# Changing a minibinder against a Mycobacterium amidohydrolase family protein

The target is an amidohydrolase family protein from Mycobacterium.

Target sequence: MIGAGSVEGRALSHPDHDRIWSAFVEHGITPVFHVADQVRIFDDCWYPDDQSGDLVPATEAVFLWVPPALALTDLILHGVFDRHPRLRFGVVELSSAWVPQFLLLLDGASDFTTRLNGKPVAQLSRRPSEYFLEHVRVSSFSYEDPSS

Starting binder sequence: SPFDVEEFFEMLDEFERNEEEGQEKFMEFLEAMRDSGMSYEDIVLEVLEQLGEYKKETNVDIELSIGESSSSSSSDDDDDDSLFGLIIRIKRN

Co-folded model of the target and the binder:
């Protein structure tokens, strides 16, 4: 299982996974985050029993952007796209409404923690938001057909 | 090699007619490779290589979704492969 950015207790960005990213690039296969396939990341108390038969509970729907955002934060801030410059990810079947705010948070949080810790978050060649803009495509619902 | 390439390609050819059934058969392949002793990393690498060969032969675009396996059954208490989830999406050009 690849849930919210971990595999066997290691984040997606862990160097042991570089072989996998290289294979995606070599074979021309695109890794995607399909939001309906993500694990539930919040405590069960937020999901009332009267929604147990729902296809998509409303509380979950509000935060569908969170699992892919967490995974992409991990990949960006730990330099995966510098190590794999041709690697591209898709986030499919999700509105792009969260993206402008996410980009601001990426750069802002990076600057904030750099000031607090007295050292850069990572040795990155670009601003965190620049990696997102080059390496990630967000595709809306199929009837809106986002550009590929 | 425990991997039967011809059977895998036949599964992919049928995958587009019934995506749910195709995904179920794909999960059976993943479990068979795990049961044969392959590591998670080697399973993913083998899948990517075979999808790459399939892509060359059929000239399709392939996406591999990264997420939780749809076959998770917490009530079963099985040794699950919840540490990786692979879902194939095939798009004709």
């Amino acid at each position: 299982m690849i849930g919210a950015g971990s595999v066997e207790g290691r984040a997606l960005s862990h160097p042991d996974h570089d072989r996998i990213w290289s294979a995606f690039v070599e074979h021309g296969i695109t890794p995607v985050f399909h939001v309906a396939d993500q694990v539930r990341i919040f405590d069960d108390c937020w999901y009332p029993d009267d929604q147990s038969g729902d296809l998509v509970p409303a509380t979950e729907a509000v935060f569908l952007w969170v699992p892919p955002a967490l995974a992409l934060t991990d990949l960006i801030l730990h330099g995966v796209f510098d190590r794999h410059p041709r690697l591209r990810f898709g986030v499919v079947e999700l509105s792009s409404a969260w993206v402008p705010q996410f980009l601001l948070l990426l750069d802002g949080a990076s600057d904030f923690t750099t000031r607090l810790n007295g050292k850069p978050v990572a040795q990155l060649s670009r601003r965190p938001s620049e990696y997102f803009l080059e390496h990630v495509r967000v595709s809306s619902f199929s009837y809106e057909d986002p550009s590929s | 090699s425990p991997f039967d390439v011809e059977e895998f390609f036949e599964m992919l050819d049928e995958f587009e007619r019934n995506e749910e059934e195709g995904q179920e058969k794909f999960m059976e392949f993943l479990e068979a490779m795990r049961d044969s002793g392959m590591s998670y990393e080697d399973i993913v690498l083998e899948v990517l290589e075979q999808l790459g060969e399939y892509k060359k032969e059929t000239n399709v675009d392939i996406e591999l979704s990264i997420g939780e396996s749809s076959s998770s059954s917490s009530s079963d208490d099985d040794d699950d492969d919840s540490l990786f989830g692979l879902i194939i999406r095939i798009k004709r050009n």

All structures and binding effects here are predicted by computer rather than measured in a laboratory.

## Step 1: L51A+E68K+S82Y

Can I make L51A+E68K+S82Y in the starting binder, the first template, without losing binding?

Result: Yes, predicted binding holds steady. Ala51 nearly loses touch with target Ile29, Lys68 still rests against target Val39, and position 82 still has no stable partner. A large side chain at 51 seems dispensable. Only improvements are carried forward, so the template stays.

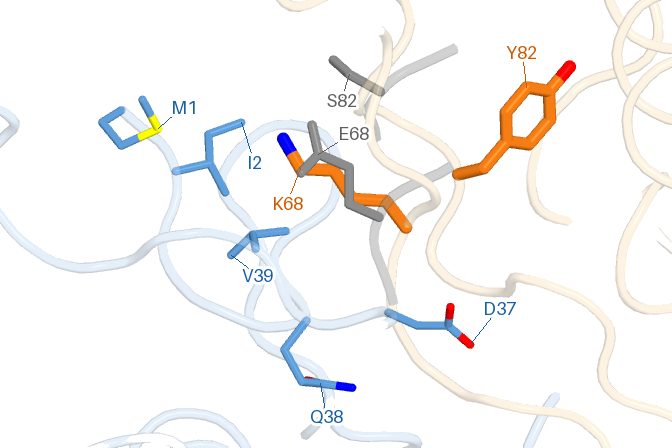
E68K+S82Y with target Met1, Gln38 and Val39, showing old side chains in gray, new ones in orange and target residues in blue. Here and below, any dashes link polar atoms that lie close in one sampled model; some don't hold up in repeat predictions, and the text doesn't count them.

## Step 2: L45K+L48A+E49S

How does L45K+L48A+E49S affect binding?

Result: The predicted impact is strongly negative. Lys45 trades target Arg19 and Ile20 for Ala23, Ala48 no longer reaches target Ile29, and Ser49 keeps target His27. Backbone hydrogen bonds to target Thr30 also vanish. Removing both leucines probably weakens the helix's hydrophobic grip.

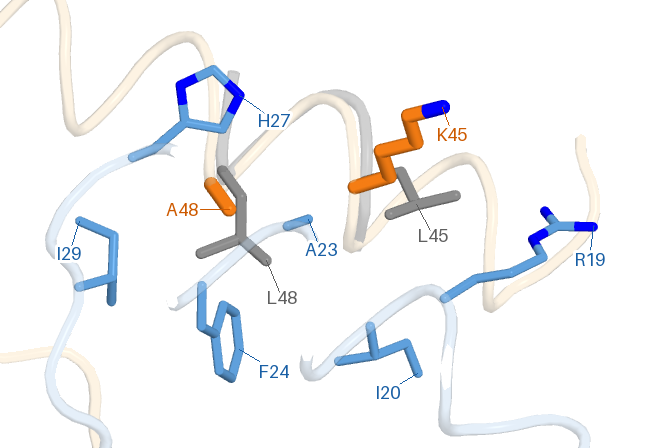
L45K+L48A with target Arg19, Ile20, Ala23 and Ile29.

## Step 3: L45I+S65A+I66L

Does L45I+S65A+I66L bind more tightly or more loosely than the template?

Result: Neither; it is expected to bind about as well. Ile45 adds target Ala23 to its contacts, Ala65 gives up a hydrogen bond to target Asp37, and Leu66 keeps target Trp21 and Pro31 but loses Phe33. Similar hydrophobic side chains appear interchangeable at 45 and 66.

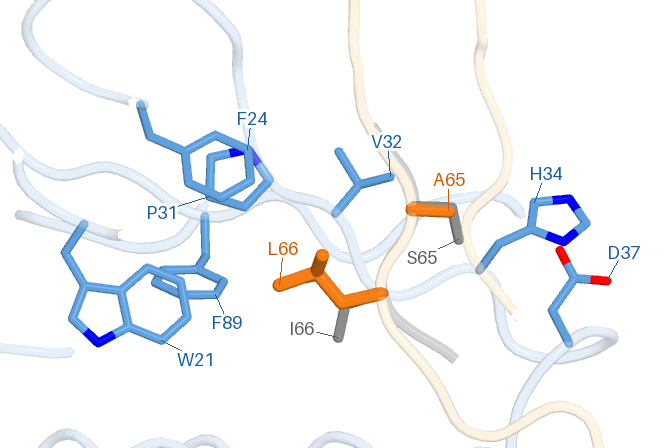
S65A+I66L with target Trp21, Pro31 and Asp37.

## Step 4: I62F+S65Q+D81N

How does I62F+S65Q+D81N fare compared with the template?

Result: About equally, by prediction. Phe62 only grazes target Ile29 and loses the backbone bond to Thr30. Gln65 keeps the hydrogen bond to target Asp37 and adds contact with His34, which may compensate. Asn81 loses a faint contact with target Met1.

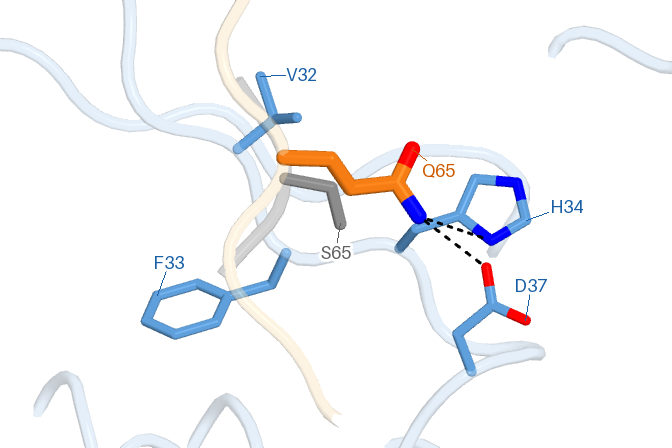
S65Q with target His34 and Asp37.

## Step 5: L48F+L64N+R89I

Can I order L48F+L64N+R89I without losing binding?

Result: No, predicted binding drops sharply. In the template, binder Leu48 and Leu64 both lie against target Phe24, and binder Arg89 forms a salt bridge with target Asp37. The variant cannot be placed reliably, so its contacts are unknown. Crowding at 48 or a polar side chain at 64 could spoil the hydrophobic fit.

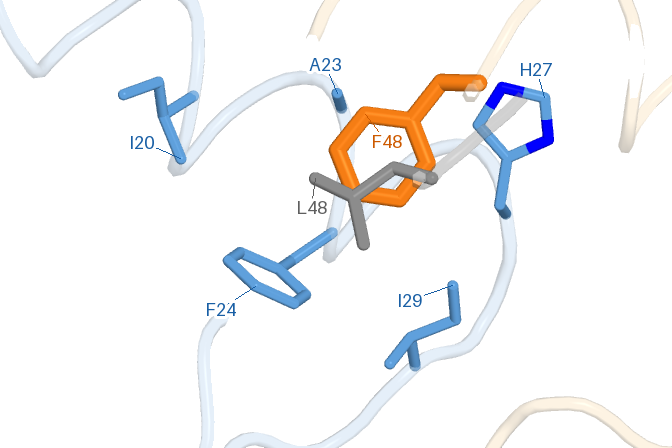
L48F with target Ala23, Phe24 and Ile29.

## Step 6: D42E+E49S+E63Y

What is the impact of D42E+E49S+E63Y on binding?

Result: Negligible, as modelled. Glu42 loses the salt bridge to target Arg19, Ser49 only brushes target His27, and Tyr63 covers target Thr30 as well as Val32. Binder Glu41 also loses its bridge to target Arg10, suggesting neither charge pair is essential.

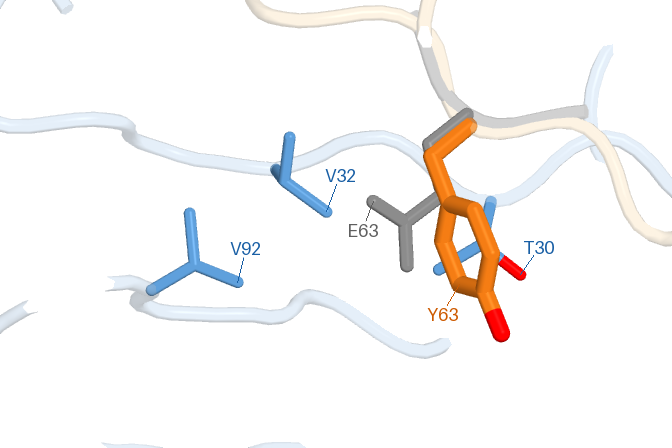
E63Y with target Thr30 and Val32.

## Step 7: Y40K+E49N+I66F

Is Y40K+E49N+I66F a tighter or looser binder than the template?

Result: Neither; computed binding is similar. Lys40 switches from target Val7 to Met1, and Asn49 replaces packing against target His27 with a hydrogen bond. Phe66 keeps target Trp21 and Pro31 and gains Phe24, but loses Phe33 and Gln38. This hydrophobic patch apparently has room for a ring.

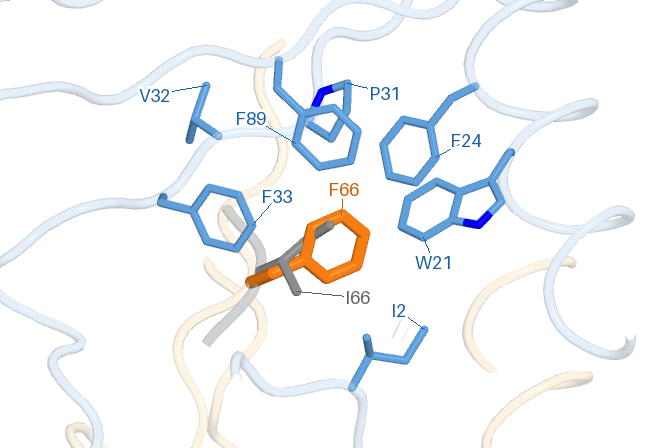
I66F with target Trp21, Phe24, Pro31 and Phe33.

## Step 8: D81E+F84M+R89F

How does D81E+F84M+R89F compare with the template?

Result: It is predicted to fare about equally. Binder Glu81 and Met84 make no lasting contact. Phe89 exchanges the salt bridge with target Asp37 for packing against Val32 and His34, and binder Ser65 also lets go of that aspartate. The new packing may offset the lost polar bonds.

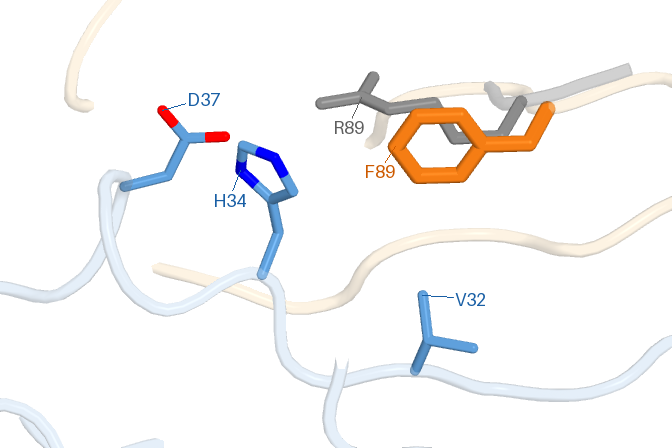
R89F with target Val32, His34 and Asp37.

## Step 9: G52W+S65M+G67S

Can I introduce G52W+S65M+G67S and keep binding?

Result: No, expected binding falls steeply. Trp52 presses on target His27, which glycine only skims, Met65 swaps target Asp37 for His34, and position 67 remains marginal. The binder loses Leu51's contact with target Ile29 and its backbone bonds to target Thr30. The added bulk may pry this region apart.

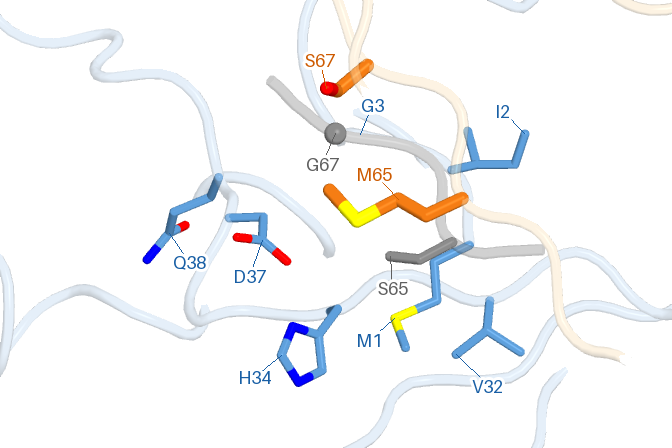
S65M+G67S with target Gly3, His34 and Asp37.

## Step 10: L48A+S82Y+F84W

How would you describe the effect of L48A+S82Y+F84W?

Result: Strongly negative, according to the prediction. Ala48 keeps target Phe24 but loses Ala23 and Ile29, and binder Ile62 loses its backbone bond to target Thr30. From previously idle positions, Tyr82 grazes target Glu8 and Trp84 reaches target Leu12, His17, Ile20 and Trp21. More contact thus need not help. L48A, shared with step 2, is the likely cause, though it is not tested alone.

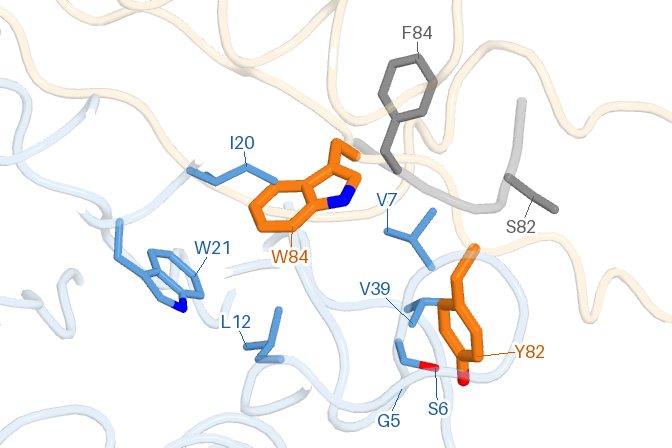
S82Y+F84W with target Leu12, Ile20 and Trp21.

## Step 11: E41T+E63S+G67P

Does E41T+E63S+G67P bind more tightly or more loosely than the template?

Result: More tightly, by prediction, and it becomes the template. Thr41 sits against target Ile20, giving up both a salt bridge with Arg10 and a like-charge approach to Glu8. Ser63 touches target Thr30 as well as Val32, while Pro67, like the glycine it replaces, makes only glancing contacts.

The binder shifts: its Tyr40 leaves target Val7, and its Lys55 and Glu68 hydrogen-bond to the backbones of target Gly28 and Val39. Less repulsion and a stiffer loop may both contribute.

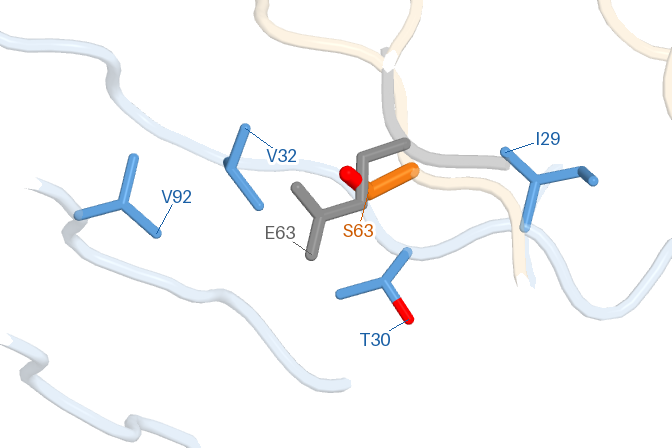
E63S with target Thr30 and Val32.

## Step 12: K55H+S65W+S69W

How does K55H+S65W+S69W fare against the new template?

Result: It is predicted to fare far worse. His55 loses the bond to target Gly28. Where the serines make faint contacts, Trp65 leans on target Asp37 and Trp69 on target Gly3. The binder moves, pulling its Thr41 off target Ile20 and its Ile62 off target Ile29 and Thr30, perhaps to accommodate the large rings.

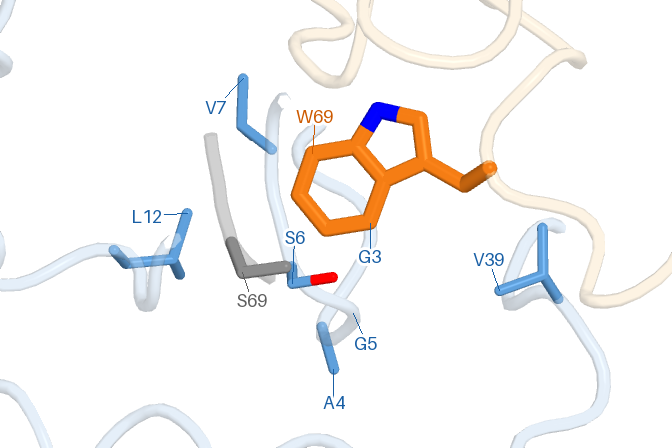
S69W with target Gly3, Leu12 and Val39, the old binder overlaid on the new pose.

## Step 13: L51R+S70Y+I87Q

Can I order L51R+S70Y+I87Q without giving up binding?

Result: No, a large drop is predicted. In the template, Leu51 meets target Ile29, Ser70 hydrogen-bonds to target Arg10 and His17, and Ile87 touches target Asp37. No dependable arrangement emerges for the variant, so contacts cannot explain the loss. A charge beside hydrophobic target Ile29 is one possibility.

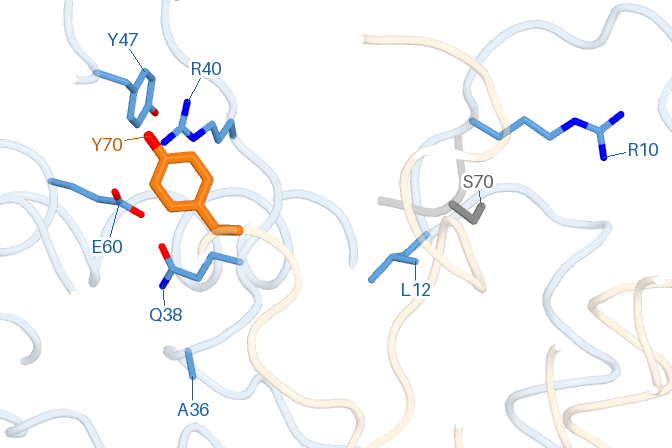
S70Y with target Arg10, Leu12 and Gln38, the variant overlaid on the template's pose.

## Step 14: L48I+K55R+S65T

What does L48I+K55R+S65T do to binding?

Result: The computed effect is negligible. Ile48 keeps leucine's partners and adds target His27, Arg55 preserves the bond to target Gly28, and Thr65 sits more fully against target Val32 and His34. These conservative changes seem to preserve each side chain's role.

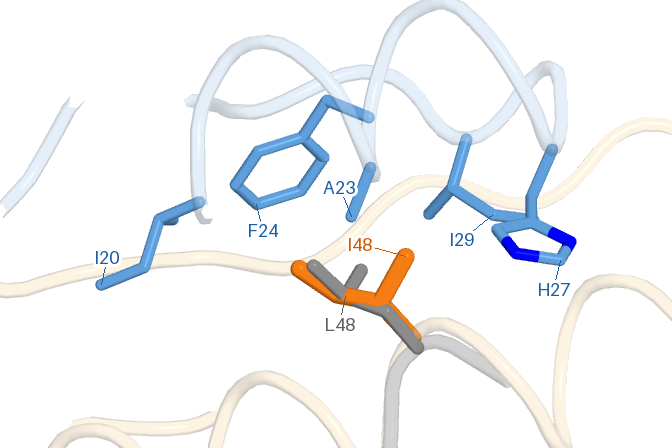
L48I with target Ala23, Phe24, His27 and Ile29.

## Step 15: S65A+S69R+S70M

Is binding tighter or looser with S65A+S69R+S70M?

Result: It is predicted to be tighter, and the changes are kept. Met70 retains the backbone pairing with target Arg10 and replaces serine's side-chain hydrogen bonds with packing against target Leu12, His17 and Ile20. Arg69 firms up contact with target Val39, Ala65 stays peripheral, and binder Arg89 gains a salt bridge with target Glu93. Methionine covering a largely hydrophobic patch plausibly helps, but no variant isolates it.

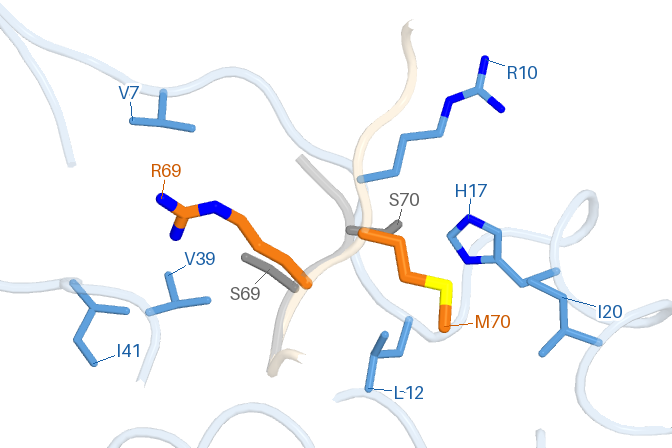
S69R+S70M with target Arg10, Leu12, His17, Ile20 and Val39.

## The design carried forward

The best design by prediction combines E41T+E63S+G67P with S65A+S69R+S70M.

Final sequence: SPFDVEEFFEMLDEFERNEEEGQEKFMEFLEAMRDSGMSYTDIVLEVLEQLGEYKKETNVDISLAIPERMSSSSSDDDDDDSLFGLIIRIKRN

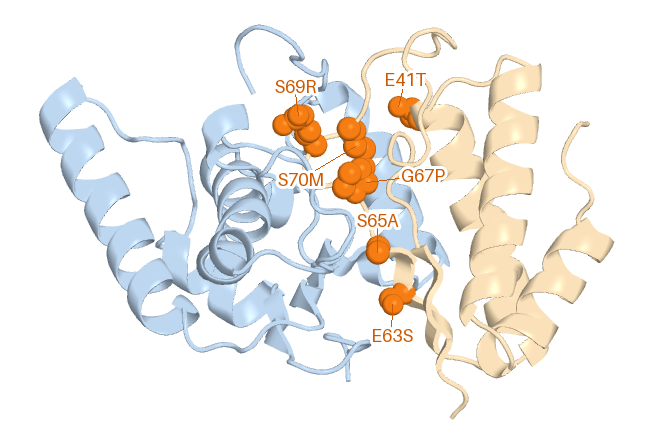
The final complex, with the target pale blue, the binder pale orange and changed side chains as orange spheres.

## What does this target want from a binder?

The predictions favor a hydrophobic helix face, with binder Val44, Leu45 and Leu48 covering target Ile20, Ala23, Phe24 and Ile29. Leucine or isoleucine suits 45 and 48. Alongside it, the backbone of binder residues 62, 64 and 66 pairs with target Thr30 and Val32. Leucine at 64 and isoleucine, leucine or phenylalanine at 66 cover the patch around target Trp21 and Phe24.

They also favor, as parts of combined changes, uncharged Thr41 and a binder loop carrying Pro67, Arg69 and hydrophobic Met70. Lysine or arginine at 55 reaches target Gly28, while the starting salt bridges appear replaceable.

They disfavor combinations that shrink 48 to alanine, put charged or polar side chains at 45, 51 or 64, or bring tryptophan to 52, 65 or 69. Because these changes come in groups, each warning is an inference.